# Mutating a minibinder against a retrotransposon gag domain

The target was a retrotransposon gag domain-containing protein from Pterygota, the winged insects. Its binding site was largely helical, with hydrophobic and polar side chains bordered by charged ones.

Target sequence: MMLTEPGAVPEGSRVRMKPPHFDGKSSWTNYIRQFEAAAKANGWAPEEKATALTLTLRGDATDILQTLSPNEQEDYEALVKHLELRYGQTHLEHVYHSQLKNRCQKSNETLQEFEADIARLVRLAYPATPTTVMERLAQDRL

The binder was a helical protein of 94 residues that met this site through its first two helices and the loop between them.

Starting binder sequence: SSLAKALDEALEEQIKGMLKDVISQVKIAMKLIKNDSVSPEAKELAKEAVKELVKEFINDAQTLLNQISDPEKRERVAKSIVKEFLEELKKIFN

Modelled complex:
Amino acid sequence: MMLTEPGAVPEGSRVRMKPPHFDGKSSWTNYIRQFEAAAKANGWAPEEKATALTLTLRGDATDILQTLSPNEQEDYEALVKHLELRYGQTHLEHVYHSQLKNRCQKSNETLQEFEADIARLVRLAYPATPTTVMERLAQDRL
Amino acid sequence: SSLAKALDEALEEQIKGMLKDVISQVKIAMKLIKNDSVSPEAKELAKEAVKELVKEFINDAQTLLNQISDPEKRERVAKSIVKEFLEELKKIFN
């Protein structure tokens, strides 16, 4: 029986796994699972994983680099910890955004109750938005 | 209006933050590329990632610049960002 060990699968025919990008809008849990699968397939050491993860960051997610010390930027565990703290609830933010878009006053709900729930949903759906900008946008609509 | 000015200021700060972020990413990538213990394959992936990051930064910054409502501020921010970006890249690659 021919084994598919080194001679059967030439190096040039193997597919290297390119990790996906992370922009802070998709599920962090799904992203990090995909990233670690790619890192394992590529055989990356921890320093290589730290740099690769940093280089896959896009959009809002790149802001994390400004909150990290230089040592933390090169430490894969630290990078993952900070990204998970910021984005570990990204699917919940998307859920709250959908709830906000679909929210209508209920028949047994006072206006005050409705407005309070809207304010709560805005804070949950857009936690990174500066309060002063949101307040000015709301005031301008009046 | 005061809302338009506040939004323009927020856009400028966002573009400046994006510049700082991409420069940090390029610096980190160059450190890996210079590390003799790193595989040639990882170095090549890092080089390709840097090129992609730079292209994406340019496109994203242009998109945000187009949202600045004051045309004089838009031009000033654009010139400042281009100048700073090129100066920082020269430092990293020299």

All structures and mutation effects were inferred from computational predictions rather than measured. Each variant was made from, and compared with, the best design so far, called the reference.

## Lysine 31 to tyrosine

In terms of predicted binding, lysine 31 to tyrosine was a step backward from the reference. Lys31, on the binder's first helix, had formed a salt bridge with target Glu74. Tyrosine lacks the charge for that pairing, a plausible cause, although the variant could not be placed reliably on the target.

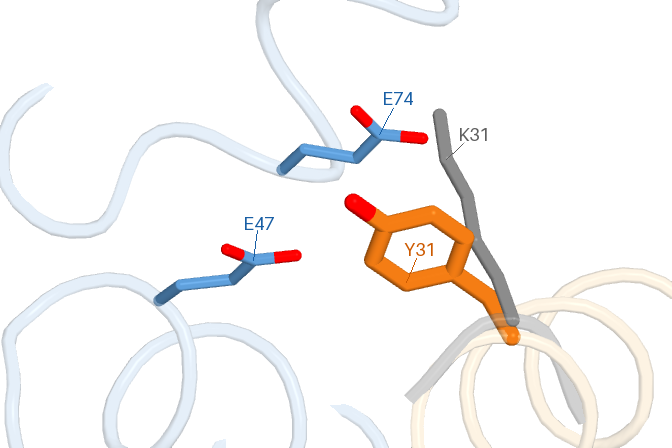
Lysine 31 to tyrosine, overlaid on the earlier pose, with the old side chain gray, the new one orange, and target Glu47 and Glu74 blue. Only one of the repeated predictions is pictured each time, with dashes for its possible hydrogen bonds; only those that persist from model to model count as bonds in the text.

## Glutamate 52 to alanine

With glutamate 52 to alanine, predicted binding deteriorated versus the reference. From the binder's second helix, Glu52 had made salt bridges to target Lys18 and Arg58. No dependable binding arrangement emerged with alanine, suggesting that these basic loop residues needed an acidic partner.

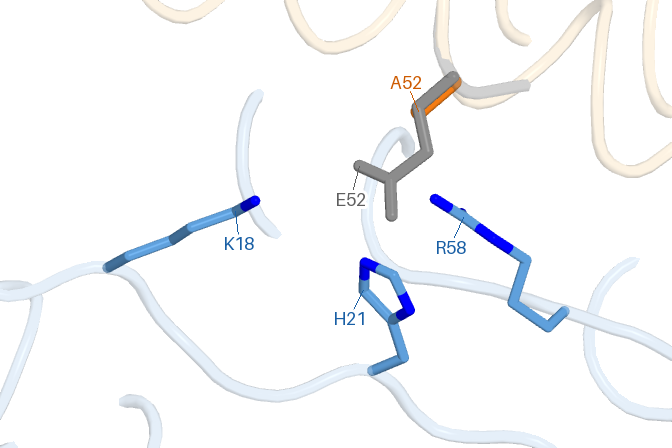
Glutamate 52 to alanine, overlaid on the earlier pose, near target Lys18, His21 and Arg58.

## Leucine 32 to serine

Leucine 32 to serine outperformed the reference in the predictions and was carried forward. On the binder's first helix, Leu32 had rested against target Glu48 and Thr51. Serine stayed against Thr51 and added a hydrogen bond to it, so a small hydroxyl group may have suited this polar spot better. Elsewhere, target Thr62 gained contact with binder Gln25 and lost its hydrogen bond to binder Asp21.

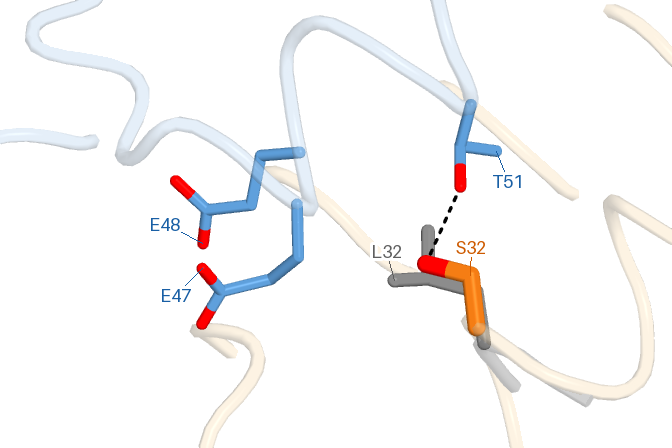
Leucine 32 to serine, beside target Glu47, Glu48 and Thr51.

## Lysine 31 to phenylalanine

For modelled binding, lysine 31 to phenylalanine was a large step backward. The mutation removed the salt bridge to target Glu74 and left the binder's placement uncertain. Both aromatic replacements had now fared poorly, which suggested that bulk could not stand in for positive charge.

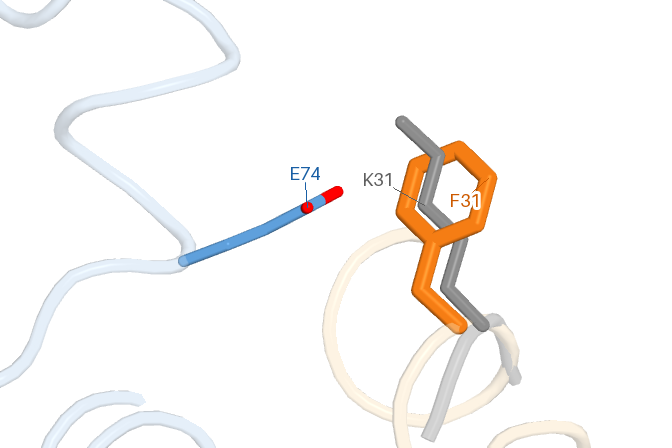
Lysine 31 to phenylalanine, overlaid on the earlier pose, near target Glu74.

## Alanine 29 to isoleucine

After the mutation of alanine 29 to isoleucine, computed binding deteriorated sharply. The methyl group of Ala29, on the binder's first helix, had sat against target Leu55. A larger, branched side chain may have crowded this contact, but the modelled complex was too uncertain to confirm that.

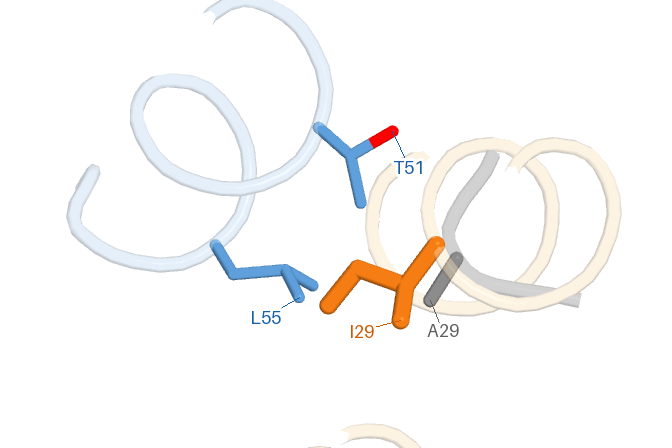
Alanine 29 to isoleucine, overlaid on the earlier pose, near target Thr51 and Leu55.

## Leucine 53 to methionine

Leucine 53 to methionine was predicted to underperform the reference by a wide margin. Leu53, on the binder's second helix, had lain against target Leu55 and Arg58. Methionine is also hydrophobic, but longer and more flexible, so shape may have mattered. Its own contacts could not be established with confidence.

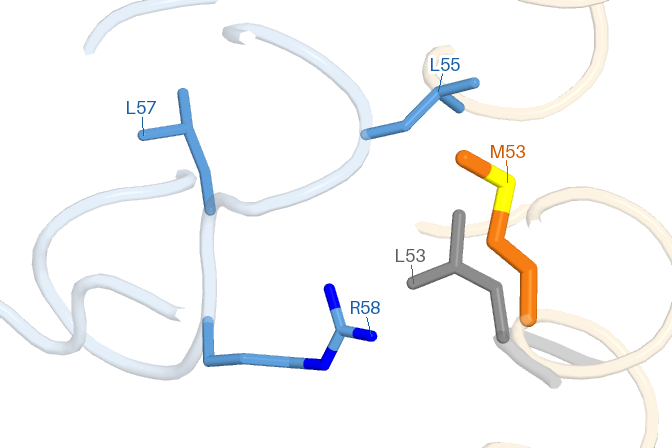
Leucine 53 to methionine, overlaid on the earlier pose, near target Leu55, Leu57 and Arg58.

## Aspartate 21 to asparagine

In terms of predicted binding, aspartate 21 to asparagine was a large improvement, and the variant became the reference. Asp21, on the binder's first helix, had touched target Thr62 and hydrogen-bonded to Gln66, but its negative charge lay close to target Asp63. Asparagine hydrogen-bonded to all three, while binder Gln25 lost contact with Thr62. The neutral amide, similar in size but able to donate hydrogen bonds, probably turned a repulsion into an attraction.

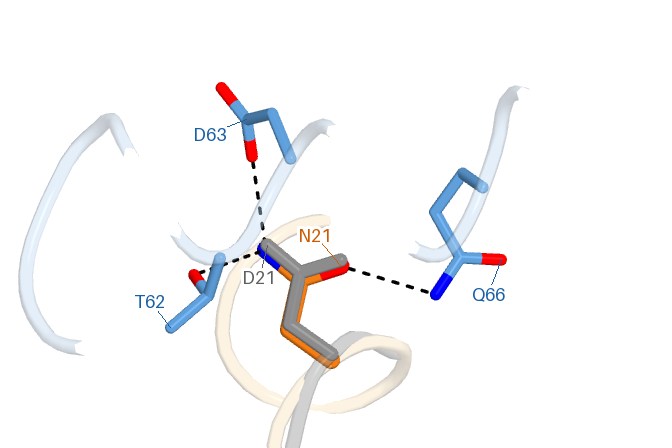
Aspartate 21 to asparagine, with the old binder overlaid on the new pose, near target Thr62, Asp63 and Gln66.

## Leucine 45 to glutamate

With leucine 45 to glutamate, expected binding weakened versus the reference. Leu45, on the binder's second helix, had leaned on target Trp44. Glutamate traded that contact for a salt bridge with target Arg16, which apparently did not repay the lost hydrophobic packing.

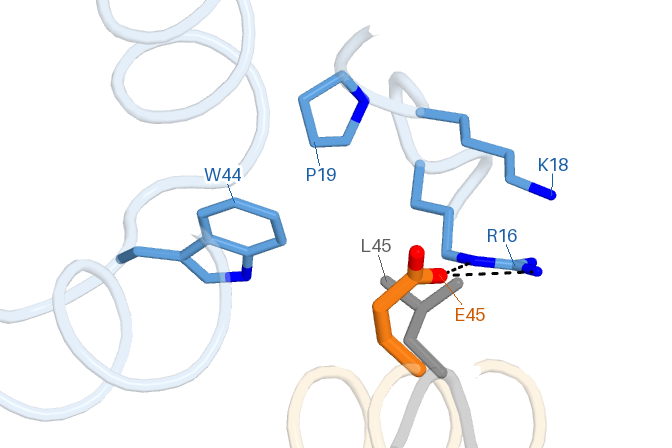
Leucine 45 to glutamate, among target Arg16, Lys18, Pro19 and Trp44.

## Leucine 45 to phenylalanine

Leucine 45 to phenylalanine surpassed the reference in modelled binding and was kept. Where leucine had reached only target Trp44, the ring also met Pro19, Ala52 and Leu55, probably filling this hydrophobic patch more completely. The gain came despite the loss of packing between binder Lys20 and target Gln66, and between binder Ile28 and target Gln73. Binder Asn21 also gave up its hydrogen bond to target Thr62.

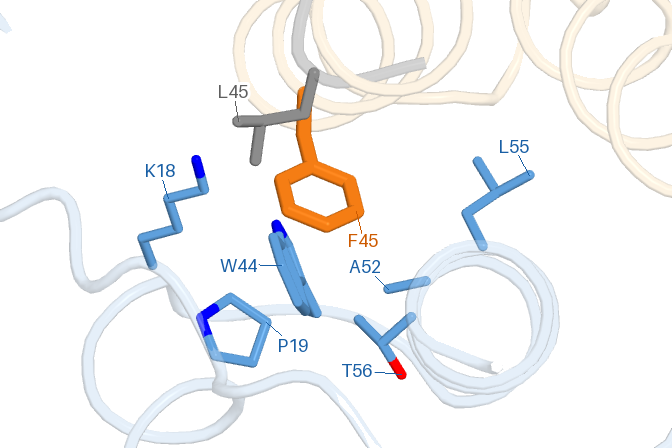
Leucine 45 to phenylalanine, among target Pro19, Trp44, Ala52 and Leu55.

## Lysine 55 to glycine

For computed binding, lysine 55 to glycine was neither a gain nor a loss, so the reference stood. Neither residue at this position on the binder's second helix made a lasting contact with the target. Glycine often destabilizes helices, but no such cost was evident here.

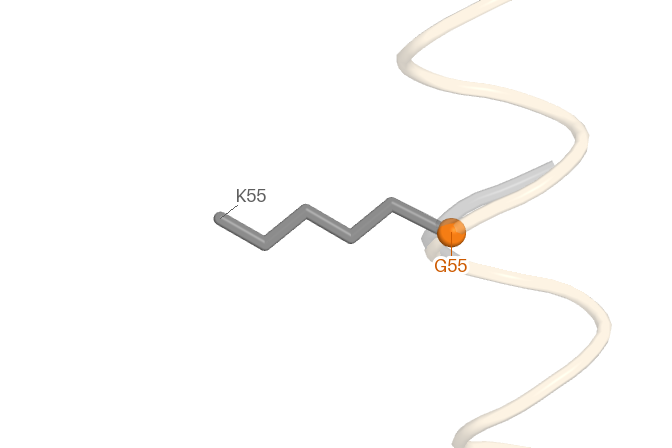
Lysine 55 to glycine, with no target residue close enough to be drawn.

## Glutamine 25 to glutamate

With glutamine 25 to glutamate, predicted binding deteriorated greatly. Gln25, on the binder's first helix, had hydrogen-bonded to the backbone of target Thr54 and Leu57 and touched Thr62 and Leu65. Glutamate kept only the Leu65 contact. A charged carboxylate cannot donate hydrogen bonds to backbone carbonyls as an amide can, which likely explained the loss, although contacts also shifted elsewhere.

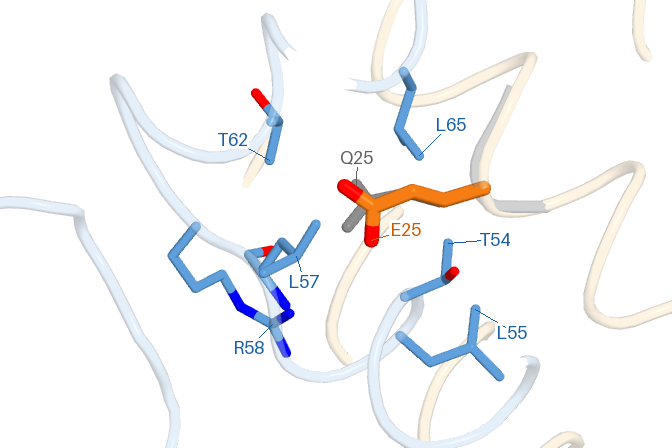
Glutamine 25 to glutamate, beside target Thr54, Leu57, Thr62 and Leu65.

## Alanine 29 to glycine

Alanine 29 to glycine roughly matched the reference in the predictions and was not adopted. Glycine only grazed target Thr51 and Leu55, and Leu55 now met binder Leu53 instead of Phe45. Together with the isoleucine result, this suggested that staying small mattered more at position 29 than alanine's own contact with Leu55.

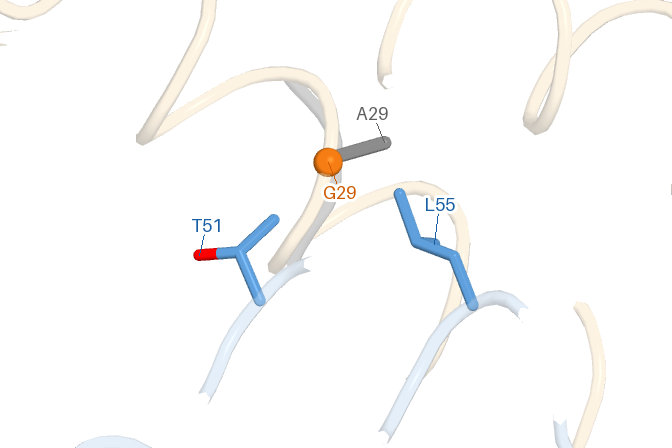
Alanine 29 to glycine, beside target Thr51 and Leu55.

## Phenylalanine 45 to isoleucine

In terms of expected binding, phenylalanine 45 to isoleucine was a major step backward. Isoleucine kept contact with target Trp44 and reached Val15, but lost Pro19, Ala52 and Leu55. Hydrophobic character alone seemed insufficient, since neither leucine nor isoleucine had spanned the patch as the ring did.

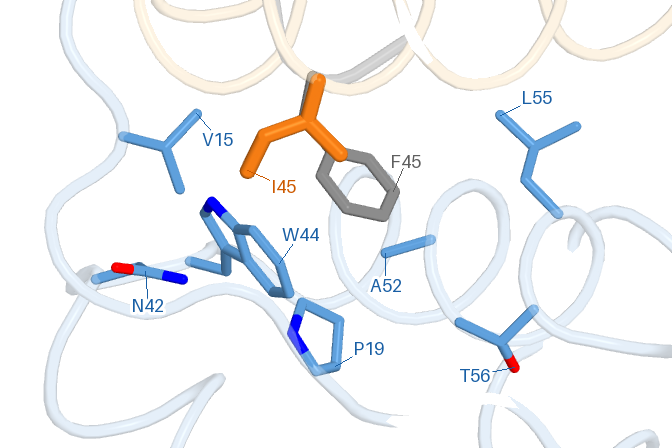
Phenylalanine 45 to isoleucine, among target Val15, Pro19, Trp44, Ala52 and Leu55.

## Leucine 53 to phenylalanine

With leucine 53 to phenylalanine, modelled binding declined. In this reference, binder Leu53 touched only target Arg58, and the ring added Leu55. However, binder Gln25 and Ser32 lost their packing against target Thr62 and Thr51, respectively, while binder Lys20 and Asn21 gained contacts. These mixed changes did not clearly explain the result.

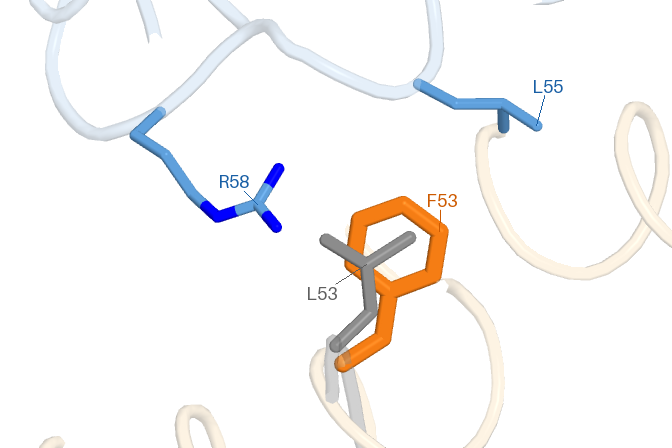
Leucine 53 to phenylalanine, beside target Leu55 and Arg58.

## Alanine 42 to lysine

Alanine 42 to lysine fell far short of the reference in predicted binding. Ala42, on the binder's second helix, had nestled against target Glu48. Lysine added a salt bridge to that residue and contact with target Trp44, but the backbone of binder Ser39 lost its hydrogen bond to Glu48, and binder Gln25 and Ser32 lost packing. The long side chain may have disturbed a close fit, despite its complementary charge.

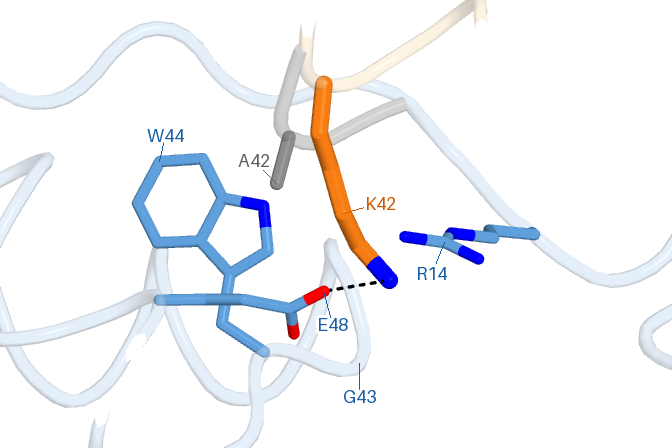
Alanine 42 to lysine, near target Arg14, Gly43, Trp44 and Glu48.

## Lysine 73 to glutamine

For computed binding, lysine 73 to glutamine brought neither gain nor loss, and it was not retained. This position lay on the binder's third helix, where neither side chain consistently touched the target. New contacts made by binder Ile28 and Glu41 brought no evident benefit.

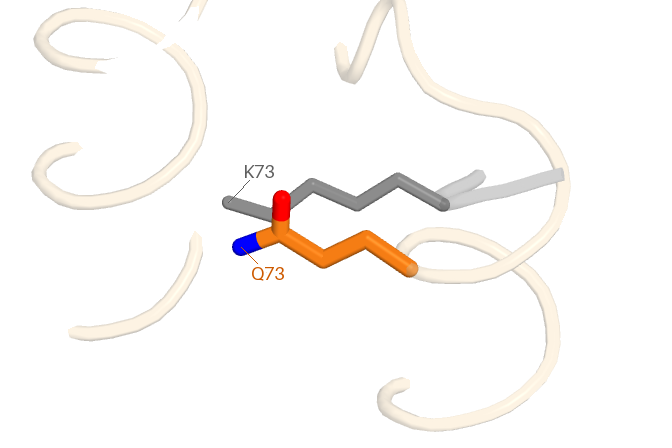
Lysine 73 to glutamine, with no target residue near enough to appear.

## The final design

The best design combined leucine 32 to serine, aspartate 21 to asparagine and leucine 45 to phenylalanine. It was predicted to bind far better than the starting design, and its interface was modelled with confidence.

Final binder sequence: SSLAKALDEALEEQIKGMLKNVISQVKIAMKSIKNDSVSPEAKEFAKEAVKELVKEFINDAQTLLNQISDPEKRERVAKSIVKEFLEELKKIFN

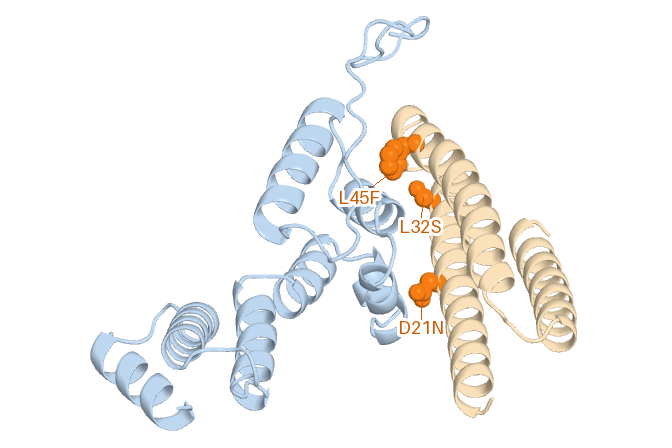
The final complex, with the target pale blue, the binder pale orange, and side chains that differ from the start as orange spheres.

## What this target wants from a binder

On the binder's first helix, the predictions favored neutral hydrogen-bonding groups: Asn21 beside target Asp63 and Gln66, Gln25 against the backbone of target Thr54 and Leu57, and a small Ser32 by target Thr51. On the second helix, they favored aromatic Phe45 across the hydrophobic patch around target Trp44, and leucine at position 53. They also favored keeping the charge pairs of binder Lys31 with target Glu74, and of binder Glu52 with target Lys18 and Arg58.

The predictions argued against acidic side chains at binder positions 21, 25 and 45, aromatic ones at 31, and methionine or phenylalanine at 53. Positions 29 and 42 appeared best kept small. Extra contacts did not guarantee better predicted binding, as the new salt bridges at positions 42 and 45 each came with lost interactions and a worse outcome.